Interviewer: How does the starting minibinder sit on its target, the bacterial chaperone modulatory protein CbpM?

Target: MEDDVLTGNIVGREDVLTVEELASACHAEVTWVAELIEVGILAERGHDRAAWRFCATDLVCARRAARLQRDFEASIETVAVMLDLLNEIDRLRERLRRAGLDVDD

Starting design: SRLRIRLVLYVFDNVEDEDEADRMQELILGMPDEEVERHARAIEAAGEAGLERFLRYLRRLLS

This is the structural model for those sequences.
Amino acid sequence: MEDDVLTGNIVGREDVLTVEELASACHAEVTWVAELIEVGILAERGHDRAAWRFCATDLVCARRAARLQRDFEASIETVAVMLDLLNEIDRLRERLRRAGLDVDD
Amino acid sequence: SRLRIRLVLYVFDNVEDEDEADRMQELILGMPDEEVERHARAIEAAGEAGLERFLRYLRRLLS
């Protein structure tokens, strides 16, 4: 089980993920990945799923979405709102830090 | 960035603690490309031993 990624050919020419690989990495189905795109958690990338490619940031974002959905038993639409709020909180914290109102994290 | 996906997948597949894995993955997203390449090369050269060293390194950064 642990050998699936570590064995063999890490040196592929295409180091980006297909939709199947992303779904597998999140223990989810391809249709779930399509939902992430539909609600805006992942950026639009056309209608041809076979041509979809995902970078490292997409993978981490999808895993965060999966964890939030699981932990809160929330709809994917609710997870999208949660992620937006978390990003806004991060932005506000950074602005406070720049204004000198927070001497420690 | 392409090798960055490989590092992220290594963490996902080999670190059971989801919070720890999440923090490690954020470290990988923030790494310069040249550092990512260096780590990926080391893992390719040493296999499982290289992976274990990489995960240990990330754990040290989080401590």

Designer: The binder's first helix lays I5, V8 and L9 on a largely hydrophobic patch around target A56, L59 and V60. Its second helix adds L29 there, while E18, D19 and D22 form salt bridges with target R67 or R70. All structures and binding effects here are computed, not measured.

Interviewer: What is the verdict on I5V/D13Y/D19Q?

Designer: Predicted to be detrimental, with no reliable pose. Valine shortens a side chain resting on target L17, C55 and A56, and glutamine removes a charge paired with target R67. Either could matter; binder D13 has no stable contact to lose.

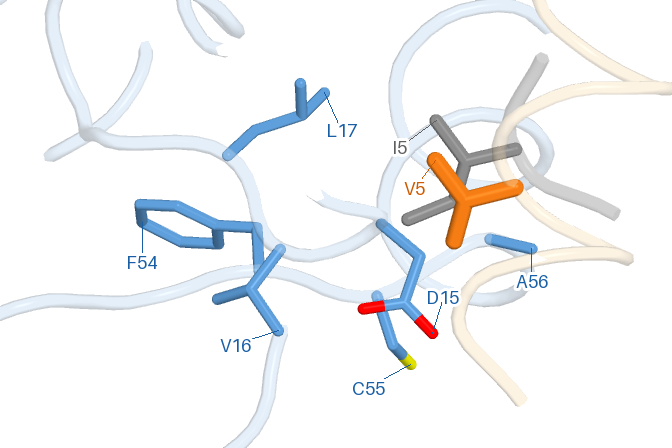
I5V, old side chain gray and new orange, with target residues including L17, C55 and A56 in blue. Only one of the repeated predictions is pictured each time, with dashes for its possible hydrogen bonds; the text counts only contacts that most of the models share.

Interviewer: Does R2N/D13M/L51M bind less well than the start?

Designer: Yes, less well in the prediction, and its placement is uncertain. Of the replaced residues, only R2 touches the target, at D15, so losing that arginine may contribute.

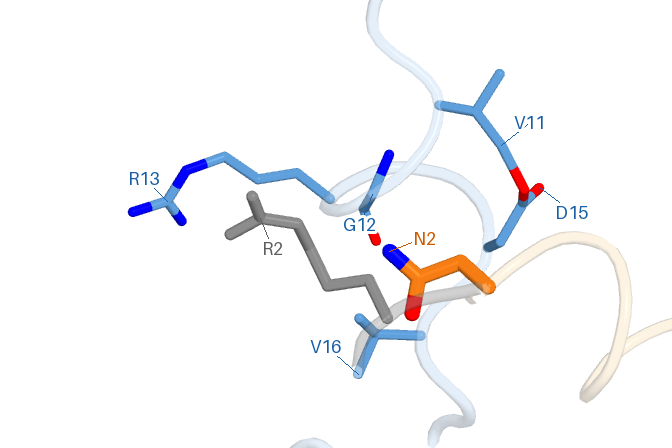
R2N with target R13, D15 and V16.

Interviewer: Does binding get worse or better with V8E/L29N?

Designer: Far worse, most likely, and no dependable pose emerges. Binder V8 and L29 together cover target A56, T57, L59 and V60, where polar replacements would probably be costly to bury.

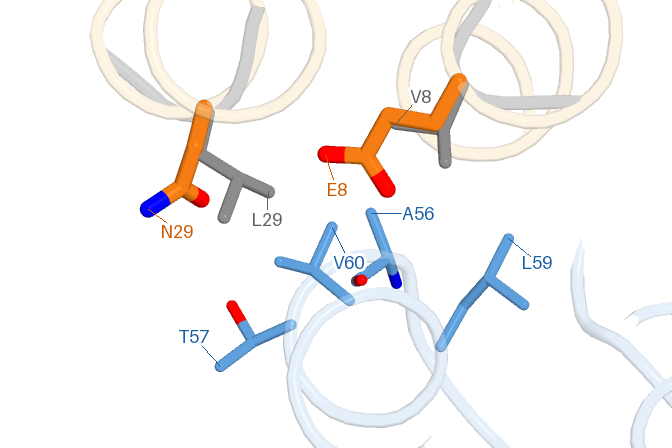
V8E/L29N laid onto the earlier pose, with target A56, T57, L59 and V60.

Interviewer: And the verdict on L3D/D19M?

Designer: Highly beneficial, by prediction, so this becomes the working design. Methionine trades the salt bridge to target R67 for a glancing touch, position 3 still lacks a steady contact, and binder S1 gains a backbone hydrogen bond with target R13. These contacts hardly explain so large a gain.

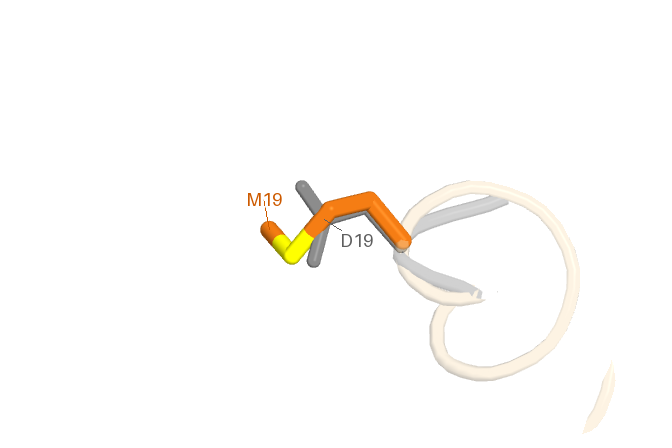
D19M, with the old binder laid onto the new pose and no target residue close enough to draw.

Interviewer: Does F12Y/M19W bind less well than that working design?

Designer: Yes, it is expected to. Binder F12 lies against target L59, V60 and R63, whereas tyrosine keeps only R63, perhaps because its hydroxyl suits the nonpolar patch poorly. Tryptophan finds no lasting partner, and binder S1 loses its hydrogen bond.

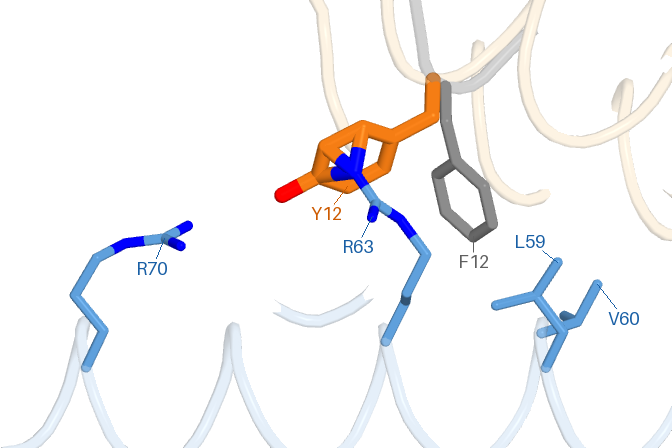
F12Y with target L59, V60 and R63.

Interviewer: Is binding worse or better with D22T/D33K?

Designer: Much worse, as modelled. Threonine gives up the salt bridge to target R67 and only grazes R64, which suggests the charge matters. Binder position 33 stays out of contact, but S1 loses its hydrogen bond and E26 approaches the like-charged target D90.

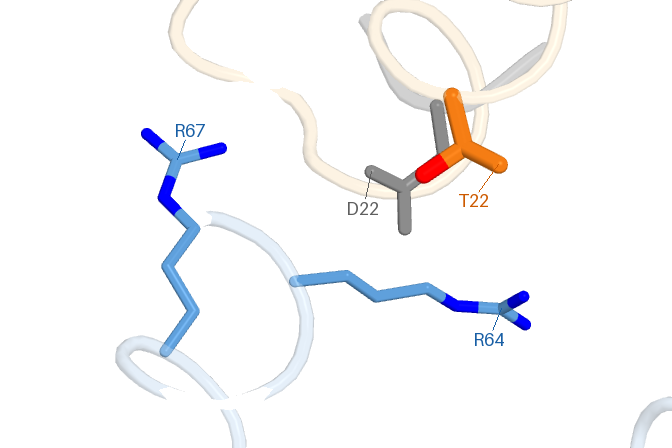
D22T with target R64 and R67.

Interviewer: Your verdict on A21E/Q25D?

Designer: Beneficial in the prediction, and both swaps carry forward. Unlike alanine, glutamate reaches target R63 and R67, forming salt bridges that plausibly outweigh the one binder E18 loses with R67. Position 25 rests on target V60 either way.

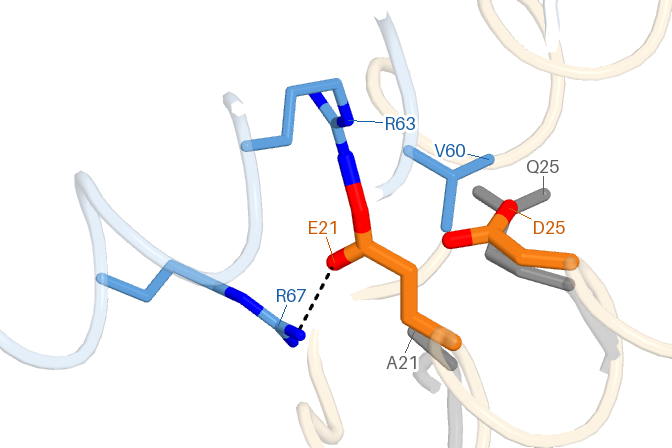
A21E/Q25D with target V60, R63 and R67.

Interviewer: Does D22S/E26Q weaken binding?

Designer: Yes, that is the prediction. Serine merely brushes target R67 and cannot replace aspartate's charge, a likely cost. Glutamine gains only a faint touch on target V60, and binder E18 loses a backbone hydrogen bond with R67.

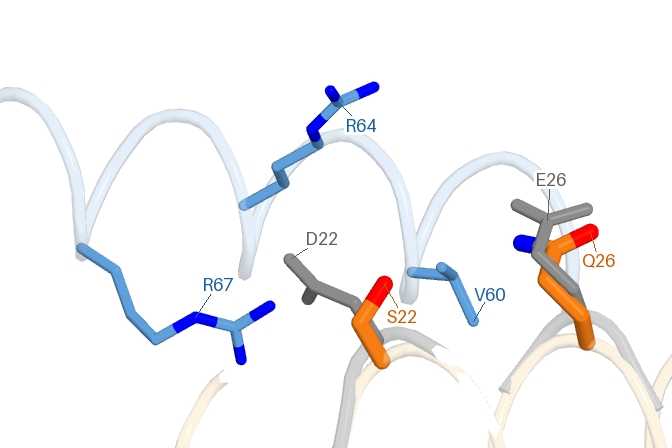
D22S/E26Q with target V60, R64 and R67.

Interviewer: Worse or better with R4L/L29Y?

Designer: Far worse, most likely, with no trustworthy pose. Binder R4 lies on target A56 and has a backbone hydrogen bond with D15, which leucine may disturb. Tyrosine may be too bulky for L29's place on target A56, T57 and V60.

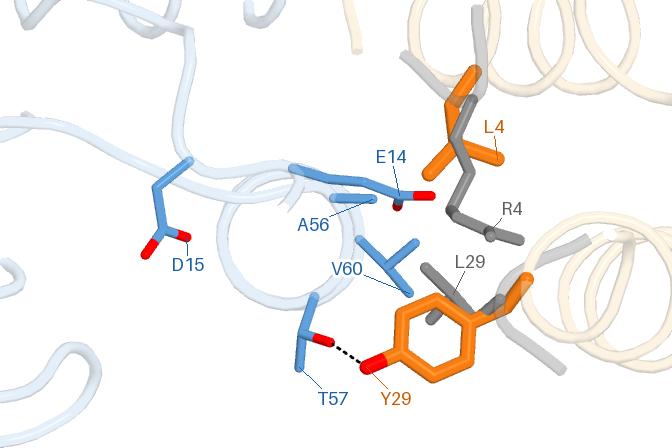
R4L/L29Y with target D15, A56, T57 and V60.

Interviewer: What is the verdict on R2P/F12D/D22V?

Designer: Predicted to be severely detrimental, and the mutant cannot be placed reliably. Proline replaces an arginine that bonds to the target's V16 backbone and pairs with its E21. Aspartate puts charge where a ring meets target H27 and R63, and valine cannot pair with target R67. Any of these could hurt.

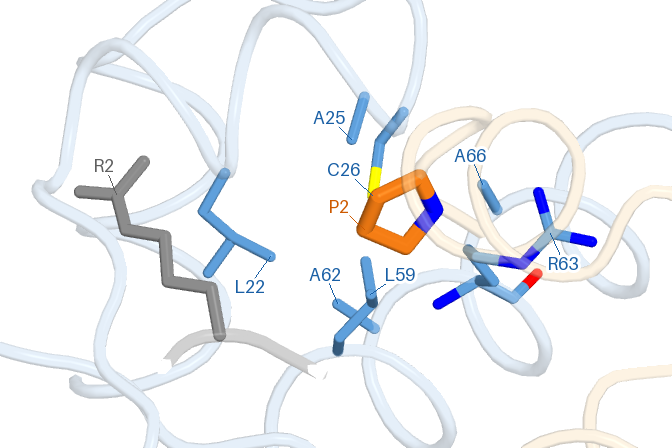
R2P laid onto the earlier pose, with target residues including L22, A25, L59 and R63.

Interviewer: Does V8W/E18Y bind less well than the working design?

Designer: Yes, far less well by prediction, with its pose unresolved. Tryptophan may crowd target L59 and V60, where valine fits. Tyrosine removes a charge close to target D71, but also forfeits the salt bridge to R70.

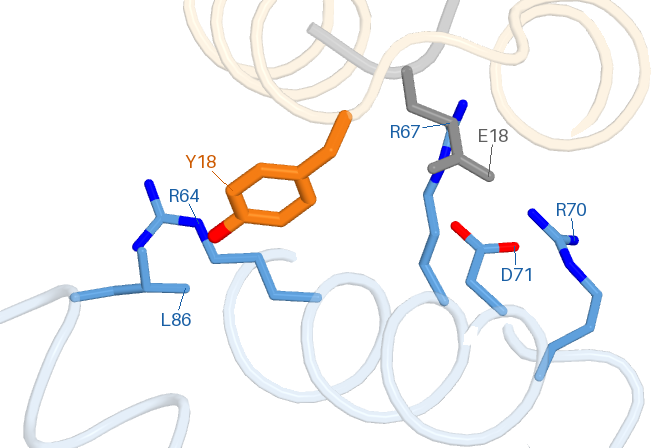
E18Y with target R67, R70 and D71.

Interviewer: Does S1N/D22Q make binding worse or better?

Designer: Worse, most likely. Glutamine leans on target R64 instead of pairing with R67, again suggesting a need for an acid. Position 1 only skims the target either way, and binder I5 loses contact with target D15 and V16.

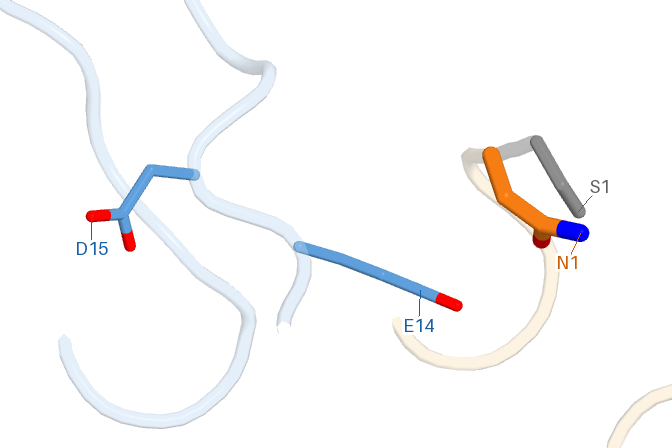
S1N with target E14 and D15.

Interviewer: The verdict on L9I/D25A?

Designer: Neutral, as computed, so the working design stays. Isoleucine keeps the contact with target L59 and alanine that with V60, which may explain the tolerance. The pose shifts, with binder E26 meeting target R64 and binder I5 leaving target D15.

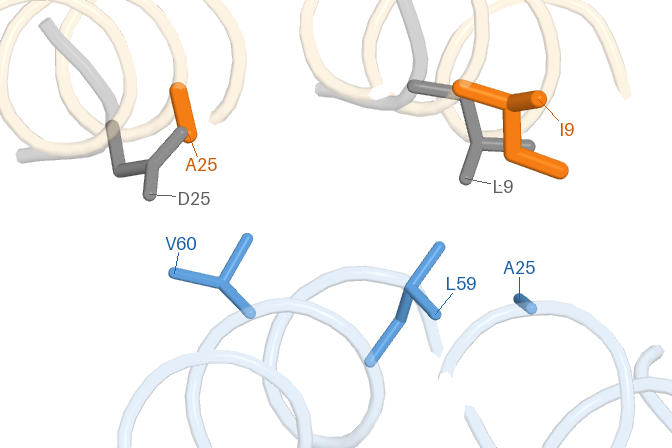
L9I/D25A with target A25, L59 and V60.

Interviewer: Does S1D/R2K/R6V bind less well?

Designer: Yes, according to the prediction. Aspartate and lysine both make backbone hydrogen bonds with target D15, but arginine's links to target V16 and E21 vanish, possibly a poor trade. Binder I5 exchanges target D15 for C55, and position 6 remains unengaged.

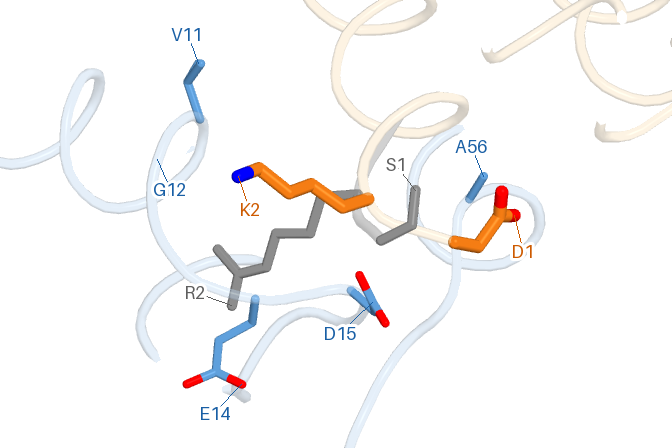
S1D/R2K, the old binder laid onto the new pose, with target E14, D15 and A56.

Interviewer: Is F12M/M19D/D25Q worse or better?

Designer: Better, most likely, and it becomes the working design. Flexible methionine meets target L59 and R63, where phenylalanine meets H27 and R63, and binder E21 now also nestles against R63. The other swaps restore starting residues: D19, without steady contact, and Q25, still on target V60. A closer fit around R63 may help, though no swap is isolated.

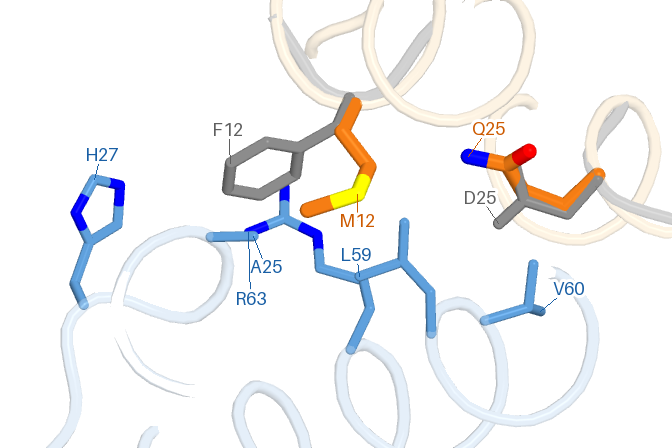
F12M/D25Q with target H27, L59, V60 and R63.

Interviewer: Your verdict on L7F/E21V?

Designer: Detrimental, as modelled. Valine still touches target R63 but loses the bridges to R63 and R67, and binder D22 loses one to target R64. New bridges from binder E18 and D19 apparently fail to compensate. Position 7 stays off the interface.

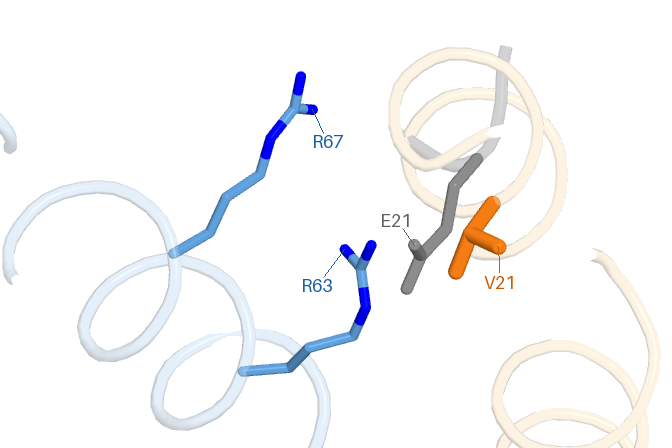
E21V with target R63 and R67.

Interviewer: Does R4A/E26A bind less well than the working design?

Designer: Yes, weaker binding is predicted. Alanine at 4 scarcely reaches target A56 and loses the hydrogen bond with D15, while binder R2 releases target V16 and E21, so R4 may steady this end. Position 26 loses only a light touch on target V60.

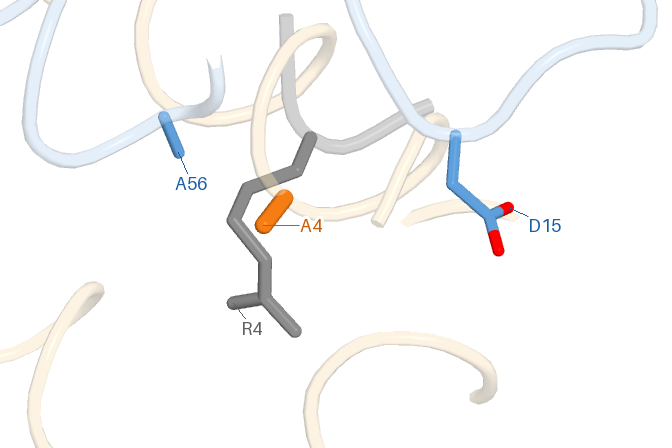
R4A with target D15 and A56.

Interviewer: Which design ranks highest overall?

Designer: The one from F12M/M19D/D25Q, which differs from the start by L3D/F12M/A21E. It is predicted to bind far better than the start, with a confidently modelled interface.

Its sequence: SRDRIRLVLYVMDNVEDEDEEDRMQELILGMPDEEVERHARAIEAAGEAGLERFLRYLRRLLS

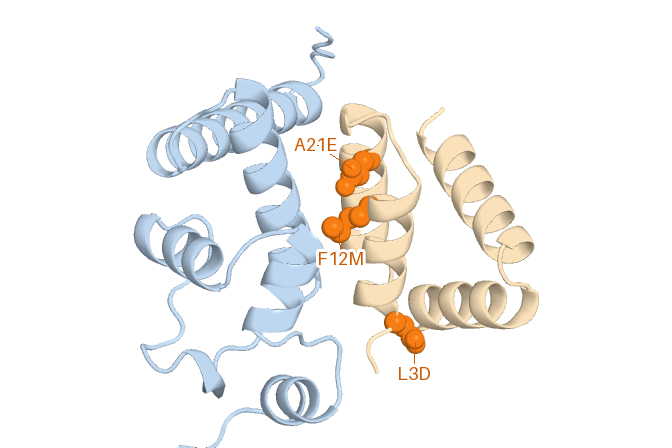
The final complex, target pale blue and binder pale orange, with side chains that differ from the start as orange spheres.

Interviewer: What does this target want from a binder?

Designer: The predictions favor moderately sized hydrophobic side chains at binder positions 5, 8, 9, 12 and 29, covering the patch around target A56, L59 and V60. They favor acids at 18, 21 and 22, facing target R63, R64, R67 and R70, and arginines at 2 and 4 beside the target's loop around D15. Positions 19 and 25 seem more permissive.

Because the swaps come in groups, these preferences are inferences. Still, the predictions argue against polar or oversized residues at 8 and 29, against replacing either arginine, and against removing the charge at 21 or 22: every mutant lacking binder D22 ranks lower.